Shaping a minibinder for a TonB family protein

The target is a TonB family protein from Pseudomonadota, possibly a single domain of it: MLSIGLALVAVGQDPQVLNGVIVRPQWVATPTAEQMMPESIRRPEGTDHLPYGEVQLRCVVQAEGRLDECRIVTLSTAYPELGEAALDAARYFRHAPRLENGPPAAGLGVLLKLRWASPAD

The starting design is an 89-residue minibinder: SDEDYIYEIEAKLERVGGKVVFAVEAAVFTLEGELVDPFVAPVIVPVENPEELTEEEKEELRERVKRFVRRQLREEVRKYLERKREEEQ

The binder's third strand runs alongside a target strand, with Ile44 making backbone hydrogen bonds to the target's Arg115 and Ala117. Binder Val16 and Val21 lie against the region around the target's Met37, while the binder's helix offers Phe68 to Ala117 and Glu76 to Lys113. All structures and outcomes here are model predictions, untested by experiment. Each round alters the working design, the best so far, and is judged against it.

Round 1. What does K19R/I44E/N49D do to target engagement? Prediction: probably much weaker engagement. No reliable bound arrangement emerges. Binder Ile44, on the third strand, had nestled against the target's Ala33, Met36 and Trp116, so a charge in that greasy site is the likeliest culprit, though the changes are not separated.

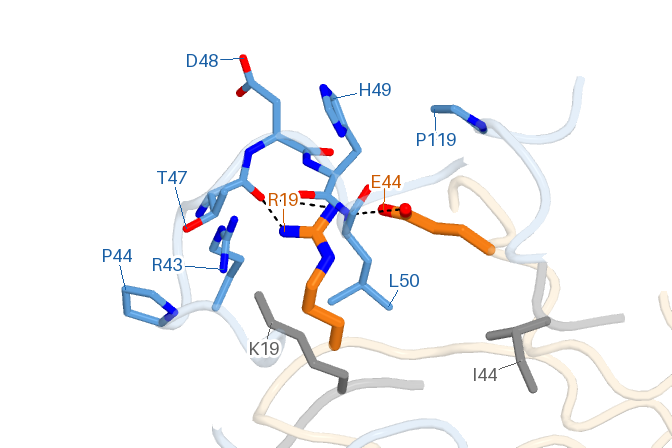
K19R and I44E with target Arg43, Thr47 and Leu50, showing old side chains in gray, new ones in orange and target residues in blue. Each close-up shows one of several predicted models, with close polar atoms joined by dashes; the text goes by what most predictions agree on, which may be fewer bonds.

Round 2. Does V16W/G17D/F39Y show enhanced affinity? Prediction: no, diminished. On the binder's first strand, Val16 touched the target's Ala33, Glu34, Met37 and Arg42, whereas tryptophan finds no steady contact and may be too bulky. Binder Tyr39 leans on target Arg115, but the binder shifts and Val21 leaves target Met37.

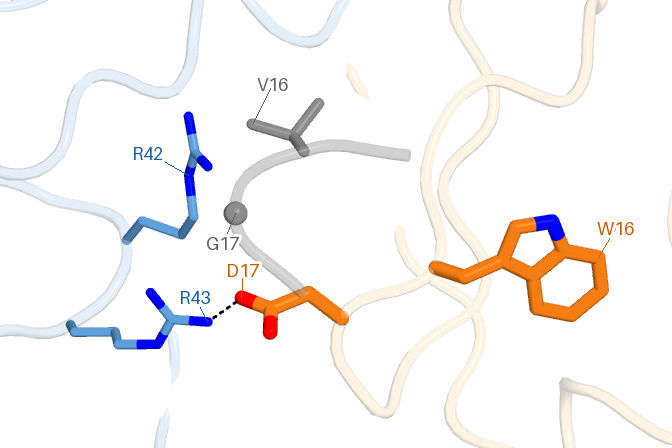
V16W and G17D, overlaid beside target Arg42 and Arg43.

Round 3. Would V45A/E76L tighten or loosen the grip? Prediction: loosen it. Binder position 45 only grazes target Ala117 either way. Leucine cannot keep the salt bridge from binder Glu76 to target Lys113, a plausible cost, and the bridge from binder Lys84 to target Asp14 also disappears.

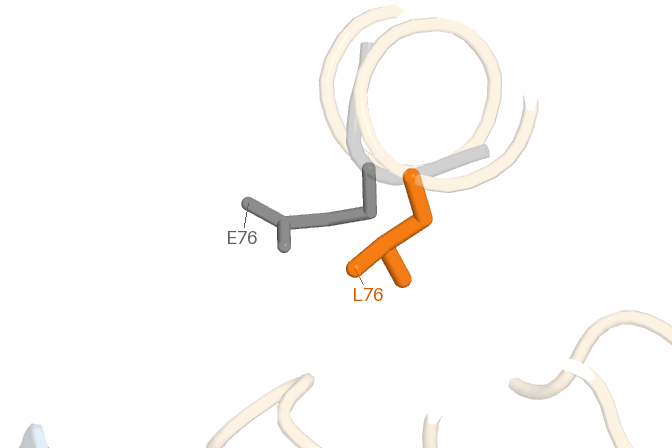
E76L in an overlay, with no target residue near enough to draw.

Round 4. Is V43L/Y80F likely to make the binder stickier? Prediction: no, likely less sticky. The binder's strand residue 43 now reaches target Ala117 as well as Arg115, and helix position 80 has no steady partner before or after. These contacts do not explain the decline.

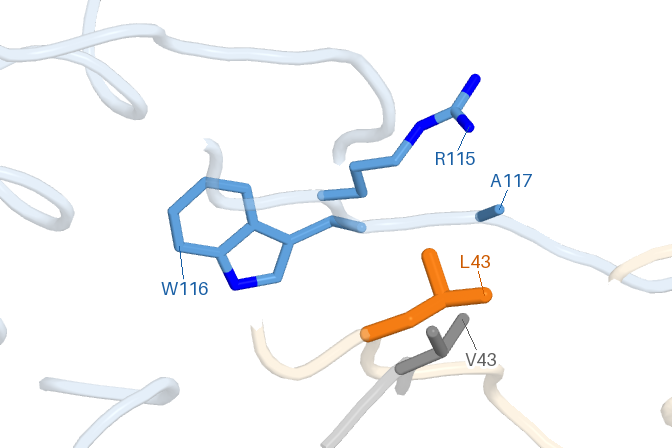
V43L with target Arg115, Trp116 and Ala117.

Round 5. Predict the consequence of V16E/V45E for engagement. Prediction: probably far weaker. The model cannot place the binder with confidence. Glutamate at binder position 16 would bring negative charge against the target's nonpolar Met37 and acidic Glu34, although the new charge at loop position 45 may contribute.

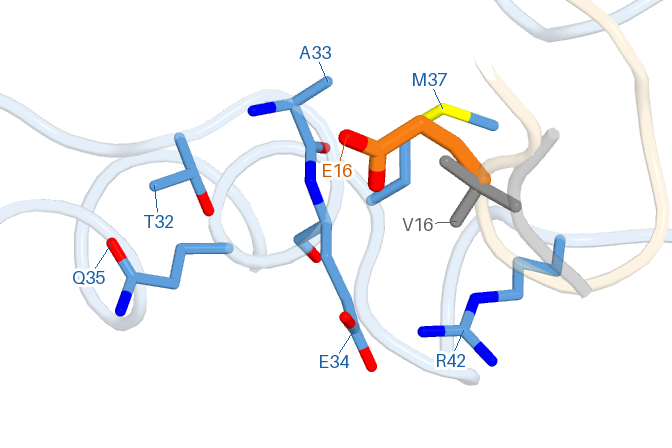
V16E overlaid near target Ala33, Glu34, Met37 and Arg42.

Round 6. Does P46A/F68Y improve affinity over the working design? Prediction: no, it is reduced. Binder loop residue 46 trades contact with target Leu50 for a backbone hydrogen bond to Ala117, which proline, lacking an amide hydrogen, could not donate. Yet binder Tyr68 keeps only target Ala117, and the shifted binder loses contact with the target's Trp27, Met37 and Trp116, perhaps outweighing the new bond.

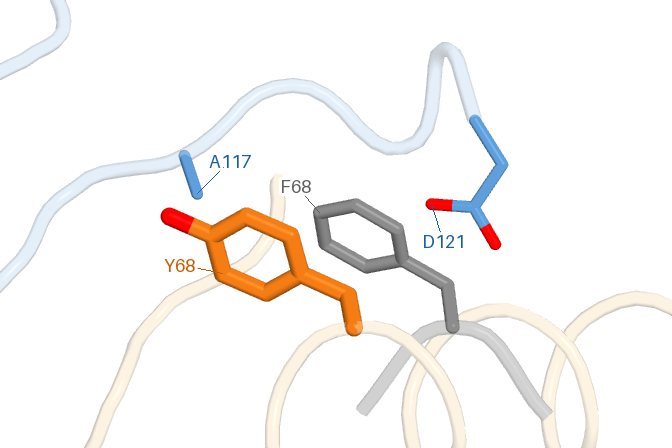
F68Y with target Ala117 and Asp121.

Round 7. Would I44R/E48Q tighten or loosen the hold? Prediction: loosen it greatly. No dependable complex forms in the model. Binder Glu48 only brushed target Pro119, so suspicion falls on position 44. As in round 1, a charged side chain seems ill suited to the target's Met36 and Trp116.

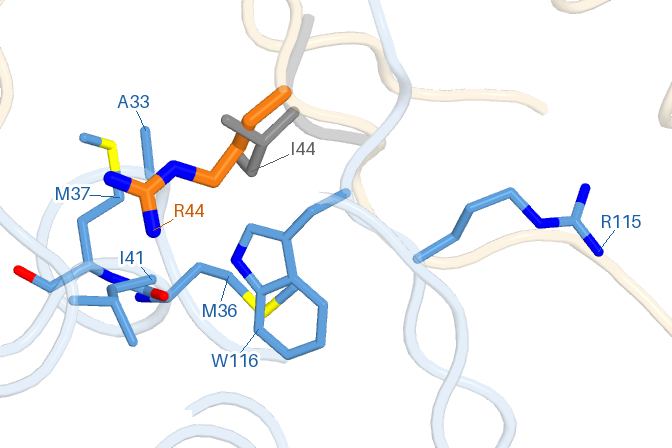
I44R overlaid among target Ala33, Met36, Met37 and Trp116.

Round 8. Is A23G/I44V likely to add stickiness? Prediction: yes, likely much stickier, and this becomes the working design. Binder residue 23 still just skims target Ala33, but the binder repositions. Its Val44 moves to the target's Asp48 and Leu50, Pro42 takes over the Met36 and Trp116 site, and Val40 pairs with the backbone of Lys113 and Arg115. Binder Glu14 and Gly33 gain hydrogen bonds to target Ala33 and Arg24, respectively. The smaller side chains may let the strand slide into a better register, though neither can be credited alone.

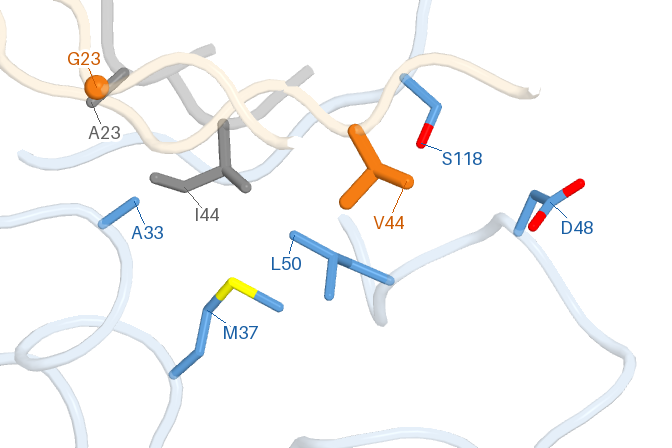
A23G and I44V, overlaid with target Ala33, Met37, Asp48 and Leu50.

Round 9. How does V16D/P38L affect engagement? Prediction: probably much weaker engagement. The binder has no trustworthy placement. Its Pro38 scarcely met target Lys113, while Val16 covered Ala33, Glu34 and Met37. Echoing round 5, an acid at position 16 appears to be a poor match.

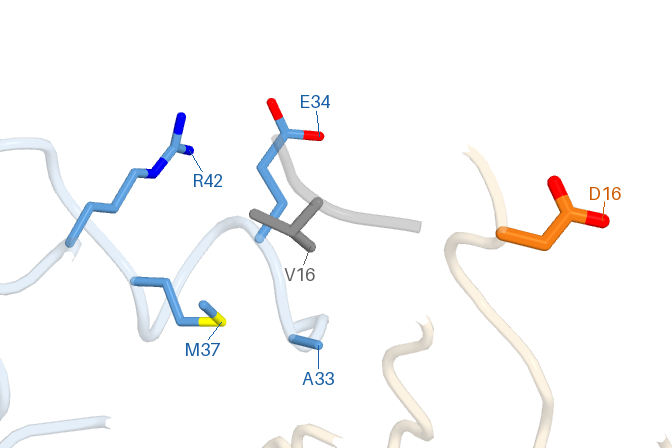
V16D overlaid beside target Ala33, Glu34 and Met37.

Round 10. Does F39Q/V40M/F68I show enhanced affinity? Prediction: no, sharply diminished. In a shifted complex, binder Gln39 hydrogen-bonds to target Gln56 and the Lys113 backbone. However, residue 40 loses its backbone pairing and its seat against the target's Thr30, Met36, Phe93 and Leu114, and binder Ile68 keeps target Pro119 but not Ala117. Disturbed strand pairing may be the main cost.

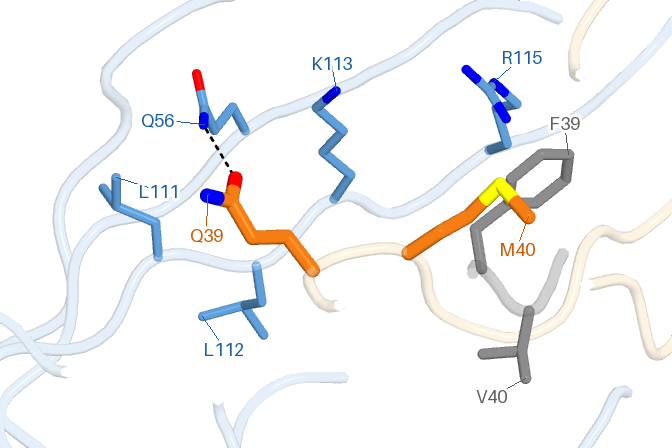
F39Q and V40M, overlaid with target Gln56, Lys113 and Arg115.

Round 11. Would K19R/P42A/E63Q tighten or loosen the grip? Prediction: tighten it, and all three changes are kept. Binder Ala42 covers less surface than proline but stays against target Met36 and Met37, and its backbone now bonds to Arg115 and Ala117. Freeing that amide plausibly completes the strand pairing. On the binder's second strand, Arg19 exchanges a bond to the target's Thr47 backbone for bonds to Arg43 and Pro44, and rests on Leu50. Binder position 63 has no steady contact.

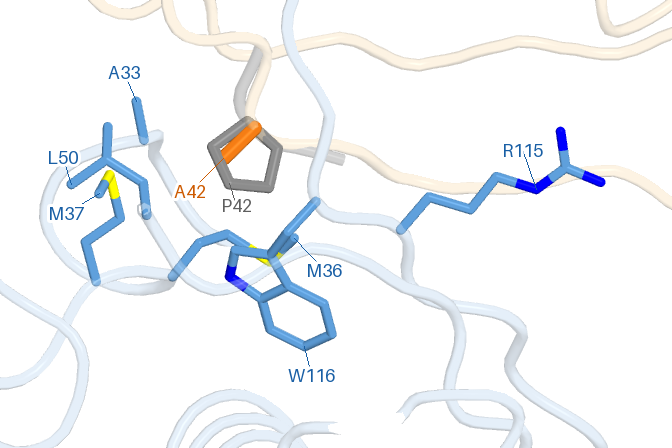
P42A with target Met36, Met37, Arg115 and Trp116.

Round 12. Is G23M/V43I likely to make the binder stickier? Prediction: no, likely unchanged, so the working design stays. Binder Met23 reaches the target's Thr32, Ala33 and Met36, but binder Val16 loses target Glu34 and Met37, perhaps cancelling the gain. Binder residue 43 touches target Pro119 either way.

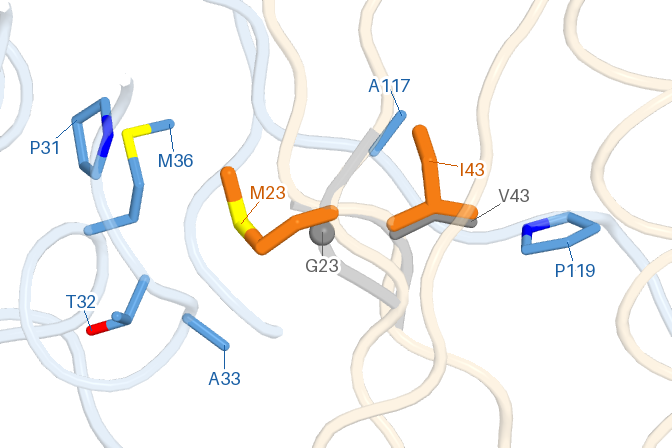
G23M and V43I with target Thr32, Ala33, Met36 and Pro119.

Round 13. Predict the consequence of E14V/F68Y for engagement. Prediction: probably far weaker. No convincing bound structure results. Binder Glu14 accepted hydrogen bonds from the target's Ala33 and Glu34 backbone at the start of a helix, which valine's side chain cannot do. Tyrosine also adds a hydroxyl where binder Phe68 lay along target Ala117, Ser118 and Pro119. Either could hurt.

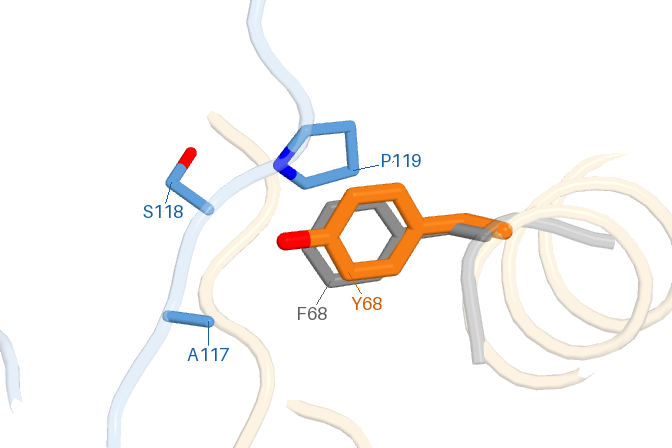
F68Y overlaid against target Ala117, Ser118 and Pro119.

Round 14. Does R19A/A42G/E76K raise affinity? Prediction: no, it falls steeply. The binder's position becomes uncertain, and each change is suspect. Its Ala19 cannot make arginine's hydrogen bonds, and Gly42 removes the methyl group facing target Met36 and Met37. Binder Lys76 turns salt bridges with target Lys113 and Arg115 into probable repulsion.

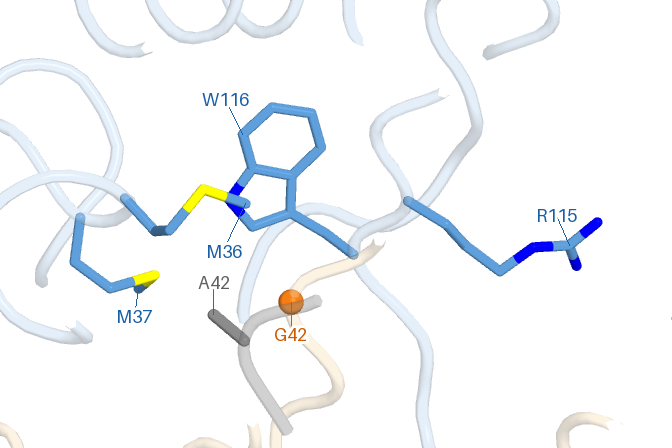
A42G with target Met36, Met37, Arg115 and Trp116.

Round 15. Would E25R/P38E tighten or loosen the hold? Prediction: tighten it, and both changes carry forward. On the binder's second strand, Arg25 stays against target Thr30 and adds a hydrogen bond to the Trp27 backbone, while binder Phe29 gains target Arg24. Binder Glu38 only skirts the target's Pro25, Trp27 and Lys113. Arginine's long reach may account for the benefit, but it is not tested alone.

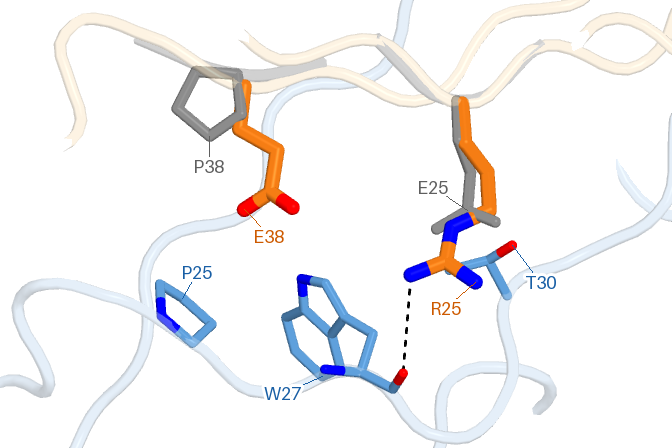
E25R and P38E with target Pro25, Trp27 and Thr30.

Round 16. Is V40W/V44I likely to add stickiness? Prediction: no, likely about the same, and neither change is kept. Binder Trp40 preserves the strand pairing and picks up target Trp27 and Leu114, while Ile44 repeats valine's contacts. Binder Arg25 loses its bond to target Trp27, however, and binder Val45 and Pro46 lose contact, possibly offsetting the extra packing.

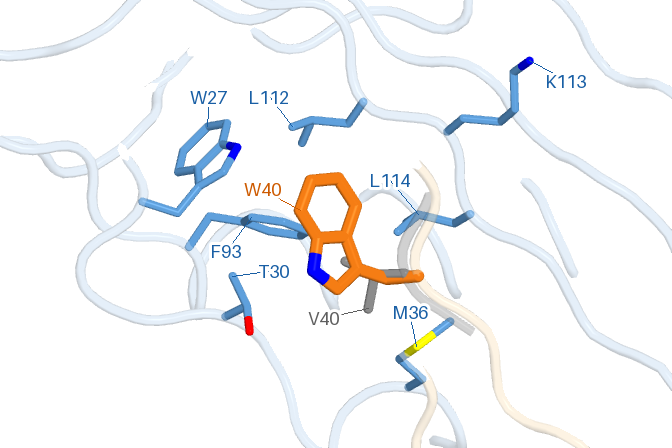
V40W with target Trp27, Thr30, Phe93 and Leu114.

The best design overall comes from round 15. It carries K19R/A23G/E25R/P38E/P42A/I44V/E63Q and is predicted to bind far better than the start, with a confidently modelled interface.

Its sequence is: SDEDYIYEIEAKLERVGGRVVFGVRAAVFTLEGELVDEFVAAVVVPVENPEELTEEEKEELRQRVKRFVRRQLREEVRKYLERKREEEQ

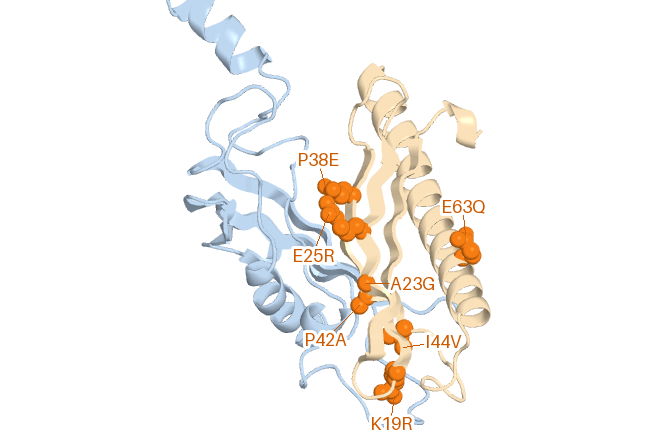
The final complex, with the target pale blue, the binder pale orange and side chains that differ from the start as orange spheres.

The predictions favor, above all, a binder strand that pairs through positions 40, 42 and 44 with the target's backbone from Lys113 to Ser118. These positions suit nonpolar side chains: valine or tryptophan at 40 near target Phe93, alanine at 42 against Met36 and Met37, and valine or isoleucine at 44 beside Leu50. Compact valines at binder positions 16 and 21 cover the target's Ala33 and Met37, and Phe68 lies against Ala117 through Pro119.

Around this core, the models favor binder Glu14 at the start of the target's helix, arginines at 19 and 25 reaching target backbone, and acids at 37 and 76 facing target Lys113. They disfavor variants with charge at binder position 44, acids or tryptophan at 16, proline or glycine at 42, tyrosine or isoleucine at 68, or no acid at 14 or 76. Because the changes come in groups, these preferences remain inferences, and added contact appears to help only when the existing hydrogen bonds and packing survive.